# Designing an antibody Fv against Cas2

Our target is the CRISPR-associated endoribonuclease Cas2: MHTYLTCFDIQDNRSRRYVARELERYGLRVQKSVFEITVHNDKALLALKKRLQQWTEDGDDIRFYHLCLACRKVSHTVDNQRVAHFPKAVVL

Our starting Fv, numbered sequentially along each chain: VH: QVQLQQSGAELARPGASVKLSCKASGYTSTSNYISWVKQRTGQGLEWIGENRVNKGFIYHNEKFRGKATLTADKSSSTAYVQLSSLTSEDSAVYFCARFDSPDDTAYWGQGTLVTVSA VL: DVLMTQTPLSLPVSLGDQASISCRSSQSLLDEDGNNNLEWYLQKPGQSPKLLIYKASNRFSGVPDRFSGSGSGTDFTLKISRVEAEDLGVYYCFQLLHVPYTFGGGTKLEIK

Folding the sequences together gives this model.
Amino acid sequence: MHTYLTCFDIQDNRSRRYVARELERYGLRVQKSVFEITVHNDKALLALKKRLQQWTEDGDDIRFYHLCLACRKVSHTVDNQRVAHFPKAVVL
Amino acid sequence: QVQLQQSGAELARPGASVKLSCKASGYTSTSNYISWVKQRTGQGLEWIGENRVNKGFIYHNEKFRGKATLTADKSSSTAYVQLSSLTSEDSAVYFCARFDSPDDTAYWGQGTLVTVSA
Amino acid sequence: DVLMTQTPLSLPVSLGDQASISCRSSQSLLDEDGNNNLEWYLQKPGQSPKLLIYKASNRFSGVPDRFSGSGSGTDFTLKISRVEAEDLGVYYCFQLLHVPYTFGGGTKLEIK
């Protein structure tokens, strides 16, 4: 399991909304154009990147910043709440 | 200005298929979506789906899955909808349209009448 | 799917009257930028729909100022301050935030 901070800048409104819908399958929107996502492995990330290219053009940008466990443990909001924290979720 | 020119009226038998076209002109967009909209005589408007012609992305409204198939030809800037297994409920005017463009406007084709009769 | 409920279904008027048409959505049409993704169209018999209002309240170019749109979130209104003969036809609201995009059922503006 790999965690990424994913942020995007997409000009076309329709395309931006399709990108957001796709990223919601992998995680949660944390800001207007920022998601915290988890992918199973590098193969899943590559497949996701390929699908996202359907909605990008020149001048659009989608970035993935890898968040390791050690870094996530010390990452917080301005109100000292943890970020990229995966609560006990119902698996299955 | 963007212009959307649609193919002519279709008369078909039940169970047949028809393919409608919508040719876009007057723009050089690298990112565009062409929608299809159905209107039965004296009825409201239903969105069928959209095709991002330059990238091959398609969203099909689930209500029309199996009935309407969207395709496109990037080189001719033409979007298509194929209607299969026609019934009388498919008799309608079919519009192509471009919504929510960067210039906050909408462009509509003139509509194509499809009549399905025994 | 987002349900778009238009009222009234039919609106008989005399020329010069004020007309008001309501559109209610089953989900908010506000996007992440604070824009309402709601449009108003007029369709005359045998014609394609024509855009009147975009983003709930902005008149499209060339639309007379007697047309005004208002509302936010889930409740929207189109008003015509003084109906003219050219305004007769069927009015549709249309949401374009949530796929599949959906139209209201239409409001027929007609002479009494």

Every structure and outcome here is a computed prediction, untested by experiment.

## The light-chain loops

We begin with light E32->I/L97->P, which should bind less avidly than the running best, our starting design. Light I32 trades contact with target K32 for packing against F8, R16, A20 and R29. But proline hardly reaches target R17, where leucine rested, and light N37 loses its hydrogen bond to that arginine. The losses seem to outweigh the new packing.

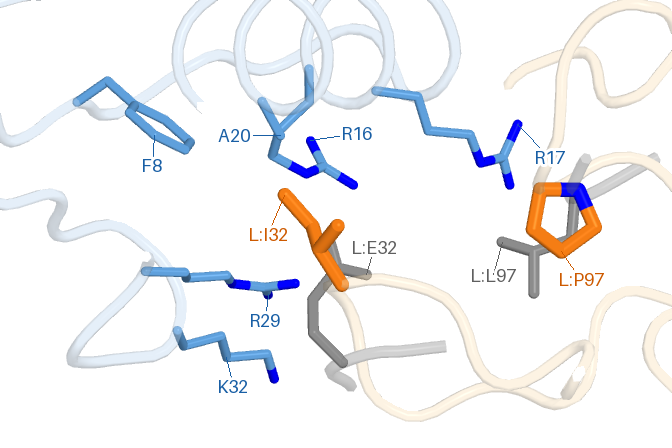
Light E32->I/L97->P near target F8, R16, R17, A20, R29 and K32, with old side chains gray, new ones orange and target residues blue. The close-ups each come from a single predicted structure, whose polar contacts are dashed; the discussion ignores those that don't recur across predictions.

The mutant bearing light N37->I/V99->P is predicted to outperform the running best, so we keep it. Light I37 packs against target R17 instead of hydrogen bonding to it; remember, arginine has a hydrocarbon stem too. Light P99 retains valine's contacts with target Y18 and R21, and may stiffen its loop.

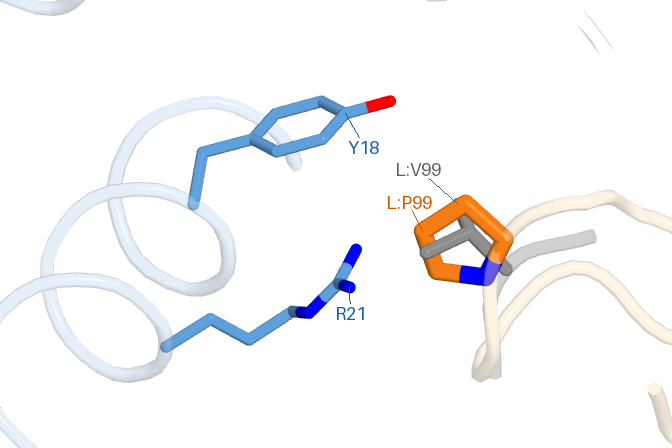
Light V99->P beside target Y18 and R21.

## Aromatics and charges across both chains

For binding, heavy R52->H/Y59->H presumably makes the Fv inferior to the running best. Heavy R52 touched target Q54 and W55 and formed a salt bridge with E57; histidine manages only a hydrogen bond to E57. Heavy H59 still packs on target Y18 and adds a hydrogen bond, evidently without rescuing the pair.

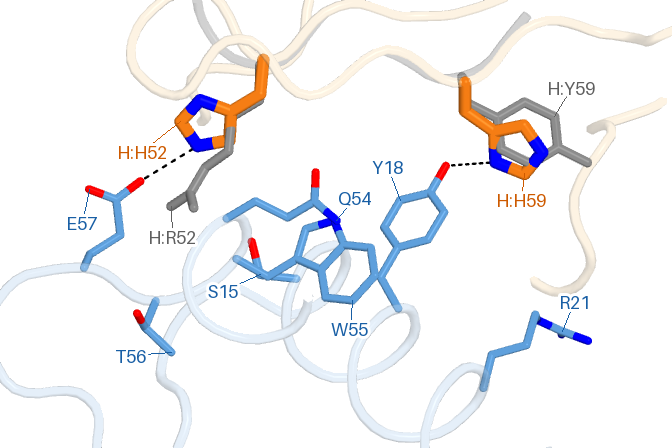
Heavy R52->H/Y59->H with target Y18, Q54, W55 and E57.

With heavy Y33->R/light L96->Y, we expect far weaker binding. Heavy Y33 lay against target R14 and Y18 and hydrogen bonded to S15, while light L96 only grazed R14 and R17. The mutant has no reliable pose, so we can only suspect that an arginine is unwelcome beside target R14.

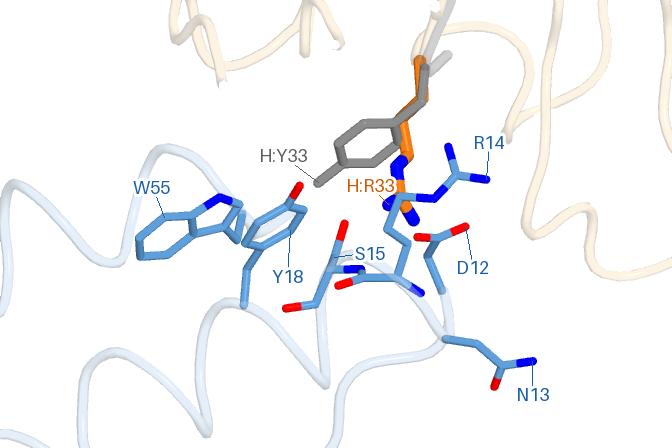
Heavy Y33->R, laid onto the earlier design's pose, near target R14, S15 and Y18.

Light E32->K/L96->F is predicted to perform like the running best, which stays in place. The lysine gives up a salt bridge with target R16 and sits against the like-charged R29, while phenylalanine only brushes R17. You might expect a penalty, and the contacts don't explain its absence.

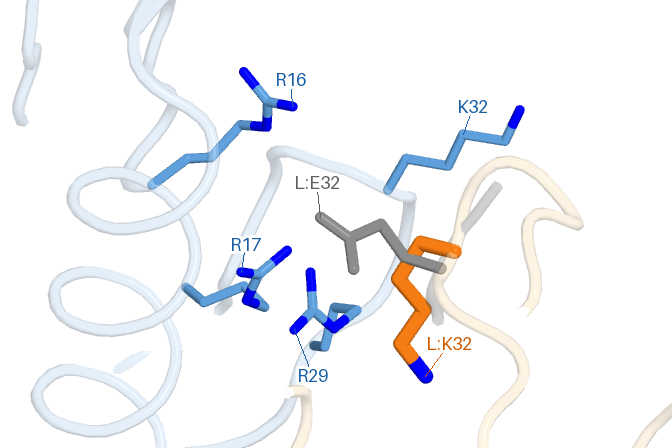
Light E32->K among target R16, R17, R29 and K32.

Heavy S31->T/F57->L presumably leaves us with a poorer binder. Threonine loses serine's hydrogen bond and packing with target D12. Leucine still meets target Q54 and W55 but misses Y18, which suggests that the broad phenyl ring helps span this patch.

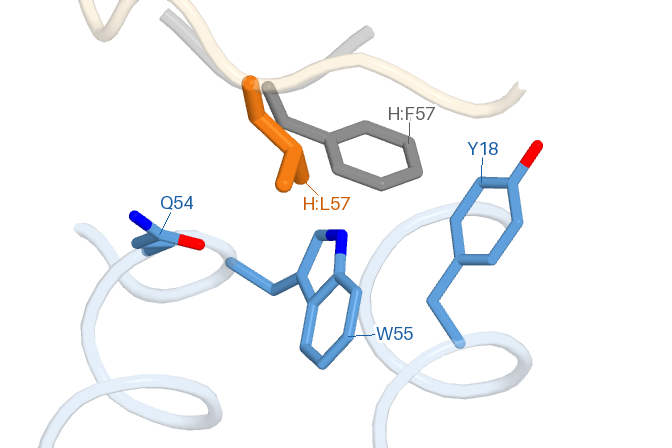
Heavy F57->L facing target Y18, Q54 and W55.

The Fv with heavy E50->V/F99->R should bind far less avidly. Heavy E50 made a salt bridge with target R14 and a hydrogen bond to Y18, and the backbone of heavy F99 also bonded to R14. No dependable pose emerges, but removing an acid and adding a base around one arginine plausibly repels it.

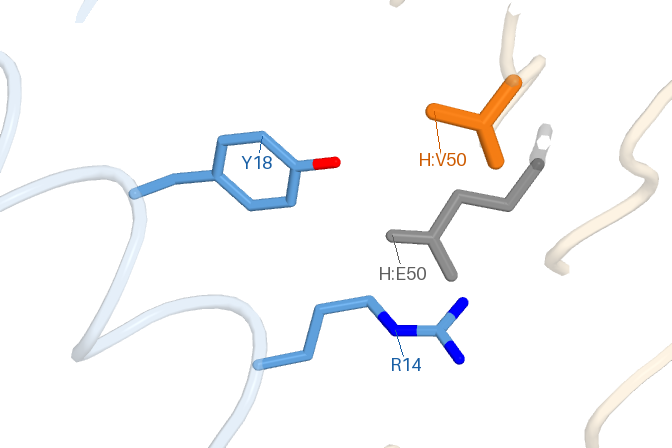
Heavy E50->V near target R14 and Y18.

Heavy R52->L/light L96->G is predicted to beat the running best, and we carry it forward. Leucine keeps only the packing on target W55, so the salt bridge with E57 appears dispensable. Light G96, like its predecessor, scarcely touches the target. Meanwhile, target D12 gains a salt bridge from heavy R98 and loses its hydrogen bond from heavy S31. A hydrophobic partner may suit the tryptophan, though glycine could also help by relaxing its loop.

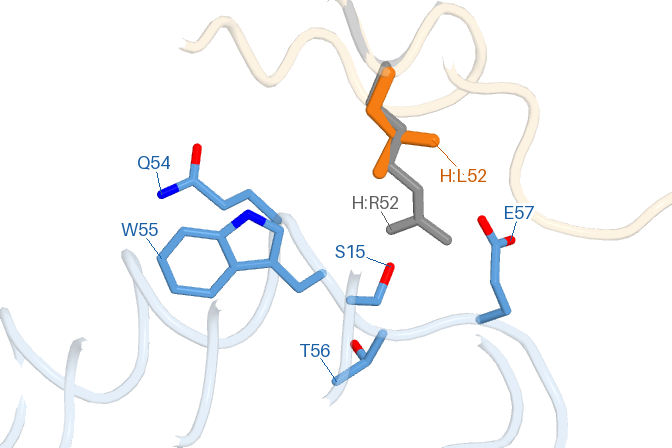
Heavy R52->L beside target Q54, W55 and E57.

## Heavy CDR3 and its neighbors

Heavy F99->Y/D104->E presumably makes a superior binder, and becomes the running best. Heavy F99 was by now only skimming target R14; tyrosine packs against it. Heavy D104 had no lasting contact, whereas the longer glutamate hydrogen bonds to target N13 and forms a salt bridge with R17. These gains apparently offset the salt bridges lost from heavy R98 and D100.

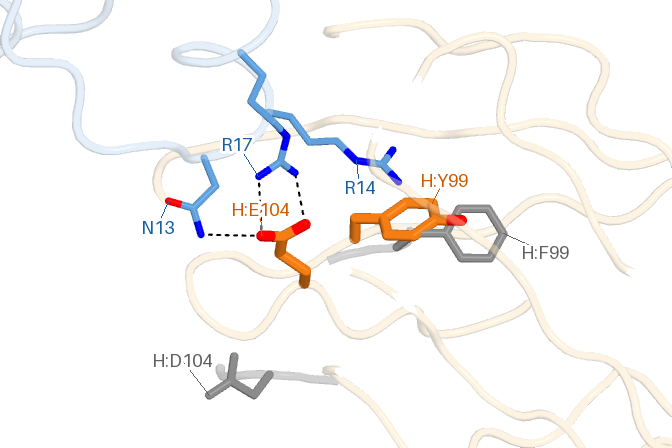
Heavy F99->Y/D104->E with target N13, R14 and R17.

Now take heavy Y33->M/S101->V, which should bind far less avidly than the running best. Methionine makes only glancing contact where tyrosine packed on target R14 and Y18 and bonded to S15. Valine still touches target D12, but loses serine's hydrogen bonds to D12 and the N13 backbone. Both mutations remove a hydroxyl that the target appears to use.

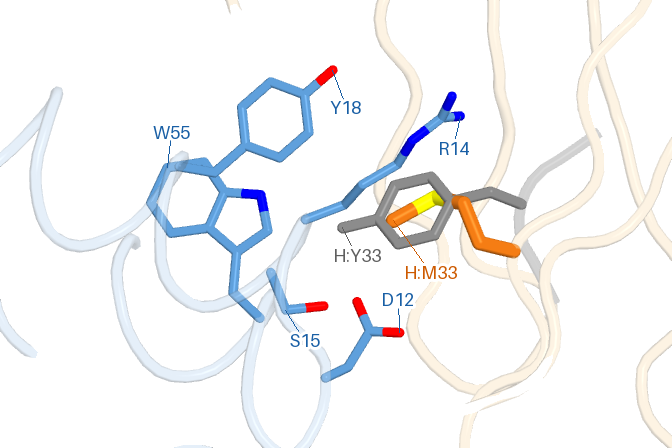
Heavy Y33->M near target R14, S15 and Y18.

The mutant bearing heavy Y99->I/light E32->D is predicted to underperform. Isoleucine offers target R14 a backbone hydrogen bond in place of ring packing, and light Y101 loses its packing on R14 too. Light D32 preserves the salt bridge that glutamate now makes with target R29, so suspicion falls on the missing ring.

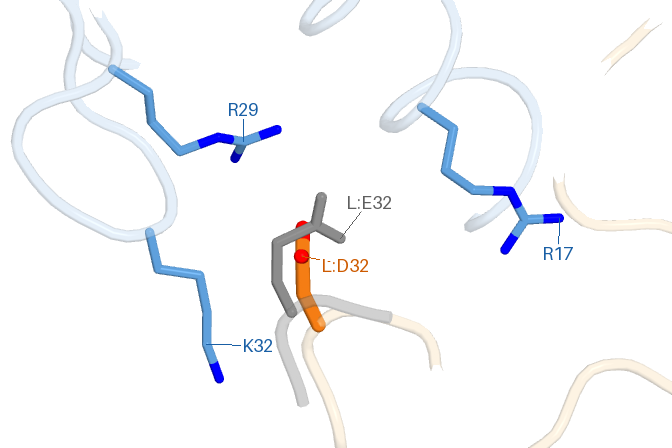
Light E32->D among target R17, R29 and K32.

Heavy Y33->S/F57->K presumably makes binding far inferior. We lose both rings that flanked target Y18, one also reaching R14 and the other Q54 and W55. The mutant's pose is too uncertain to read, but a small serine and a charged lysine are unlikely to replace that surface.

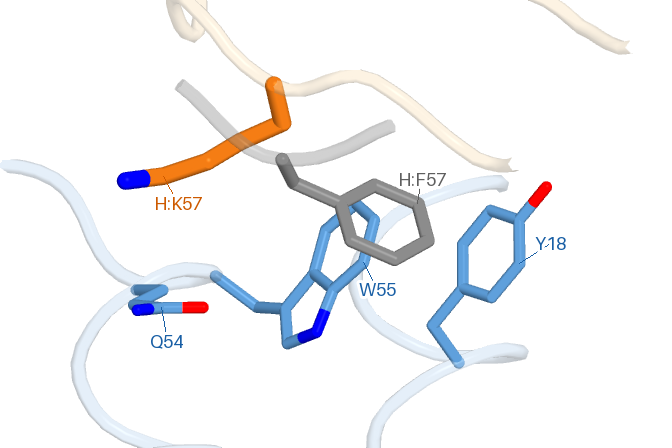
Heavy F57->K near target Y18, Q54 and W55.

Heavy S101->V/light D33->E should bind less avidly. Valine again forfeits the hydrogen bonds to target D12 and N13, and here hardly touches D12. Light E33 keeps aspartate's salt bridge with target R16 but drops the one with K32. Either loss could be responsible.

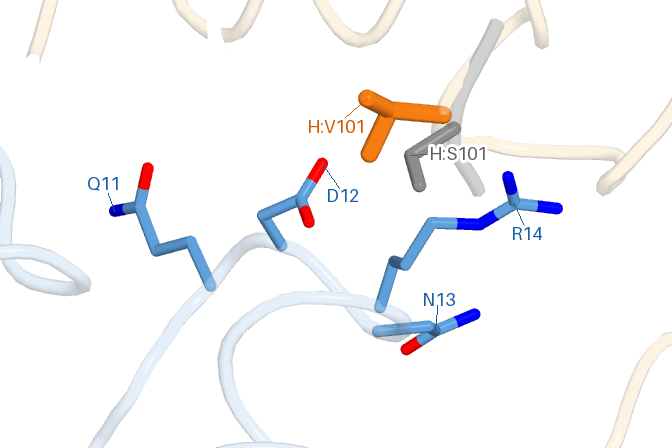
Heavy S101->V beside target D12 and N13.

## Heavy CDR2 and CDR3 together

Heavy F57->M/S101->H is predicted to fall far short of the running best. Methionine, like leucine earlier, holds target Q54 and W55 but lets go of Y18. Histidine makes no sustained contact where serine bonded to target D12 and N13, perhaps because it is too bulky. Heavy N54 also loses its hydrogen bond to target E57.

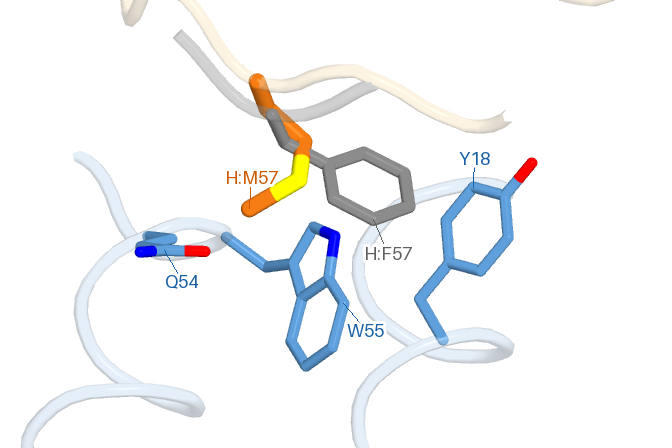
Heavy F57->M facing target Y18, Q54 and W55.

With heavy E50->D/Y99->V, we presumably have a much poorer binder. Aspartate preserves the salt bridge with target R14 and the hydrogen bond to Y18. Valine, though, scarcely reaches R14, and light D33 loses its salt bridge with target R16. Again the lost ring is a likely culprit, although the shorter acid may contribute.

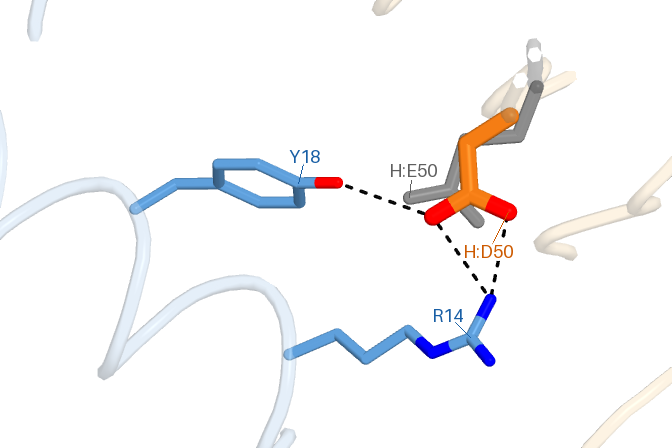
Heavy E50->D with target R14 and Y18.

The Fv with heavy N54->S/D103->N should bind more avidly than the running best, and we keep it. Serine retains the hydrogen bond to target E57, and heavy 103 has no stable contact before or after. The gains lie elsewhere: heavy N32 bonds to target E57, and heavy Y33 packs on D12 and S15, while heavy S31 stops packing on D12 and light D33 releases R16. The loops may settle better, but direct contacts don't explain the improvement.

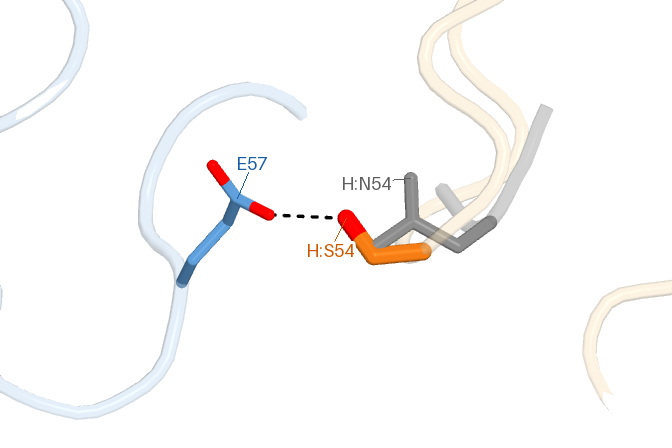
Heavy N54->S beside target E57.

## The whole interface

Our best design carries heavy R52->L/N54->S/F99->Y/D103->N/D104->E and light N37->I/L96->G/V99->P. It has a confidently modelled interface and is predicted to bind far better than the start.

Here is its sequence: VH: QVQLQQSGAELARPGASVKLSCKASGYTSTSNYISWVKQRTGQGLEWIGENLVSKGFIYHNEKFRGKATLTADKSSSTAYVQLSSLTSEDSAVYFCARYDSPNETAYWGQGTLVTVSA VL: DVLMTQTPLSLPVSLGDQASISCRSSQSLLDEDGNNILEWYLQKPGQSPKLLIYKASNRFSGVPDRFSGSGSGTDFTLKISRVEAEDLGVYYCFQGLHPPYTFGGGTKLEIK

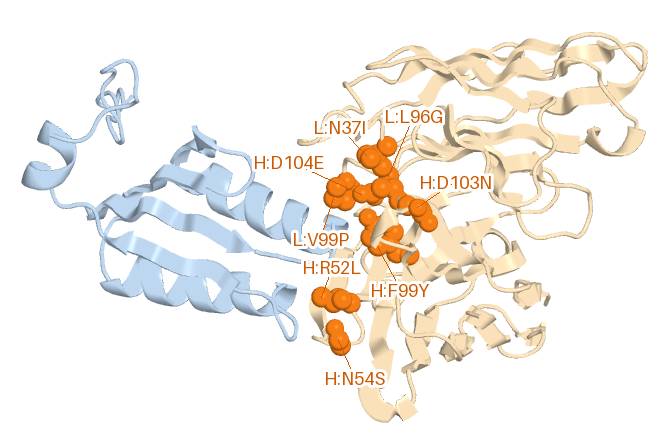
The whole final complex, with the target pale blue, the binder pale orange and side chains that differ from the start as orange spheres.

So what does this target want? Mutations came in pairs, so individual preferences remain inferences. The predictions favor aromatic rings around target R14 and Y18: tyrosine at heavy 33 and 99, and phenylalanine at heavy 57, spanning Y18 and W55. They favor acids facing the target's arginines, with heavy E50 at R14, and heavy E104 and light D31 at R17. Small hydroxyl side chains suit heavy 101, against target D12 and N13, and heavy 54, against E57.

Around that core, the predictions accommodate hydrophobic residues at heavy 52 and light 37, 97 and 99, and glycine at light 96, while charge at light 32 seems negotiable. They argue against replacing the central rings with aliphatic or small residues, enlarging heavy S101, or bringing positive charge close to target R14.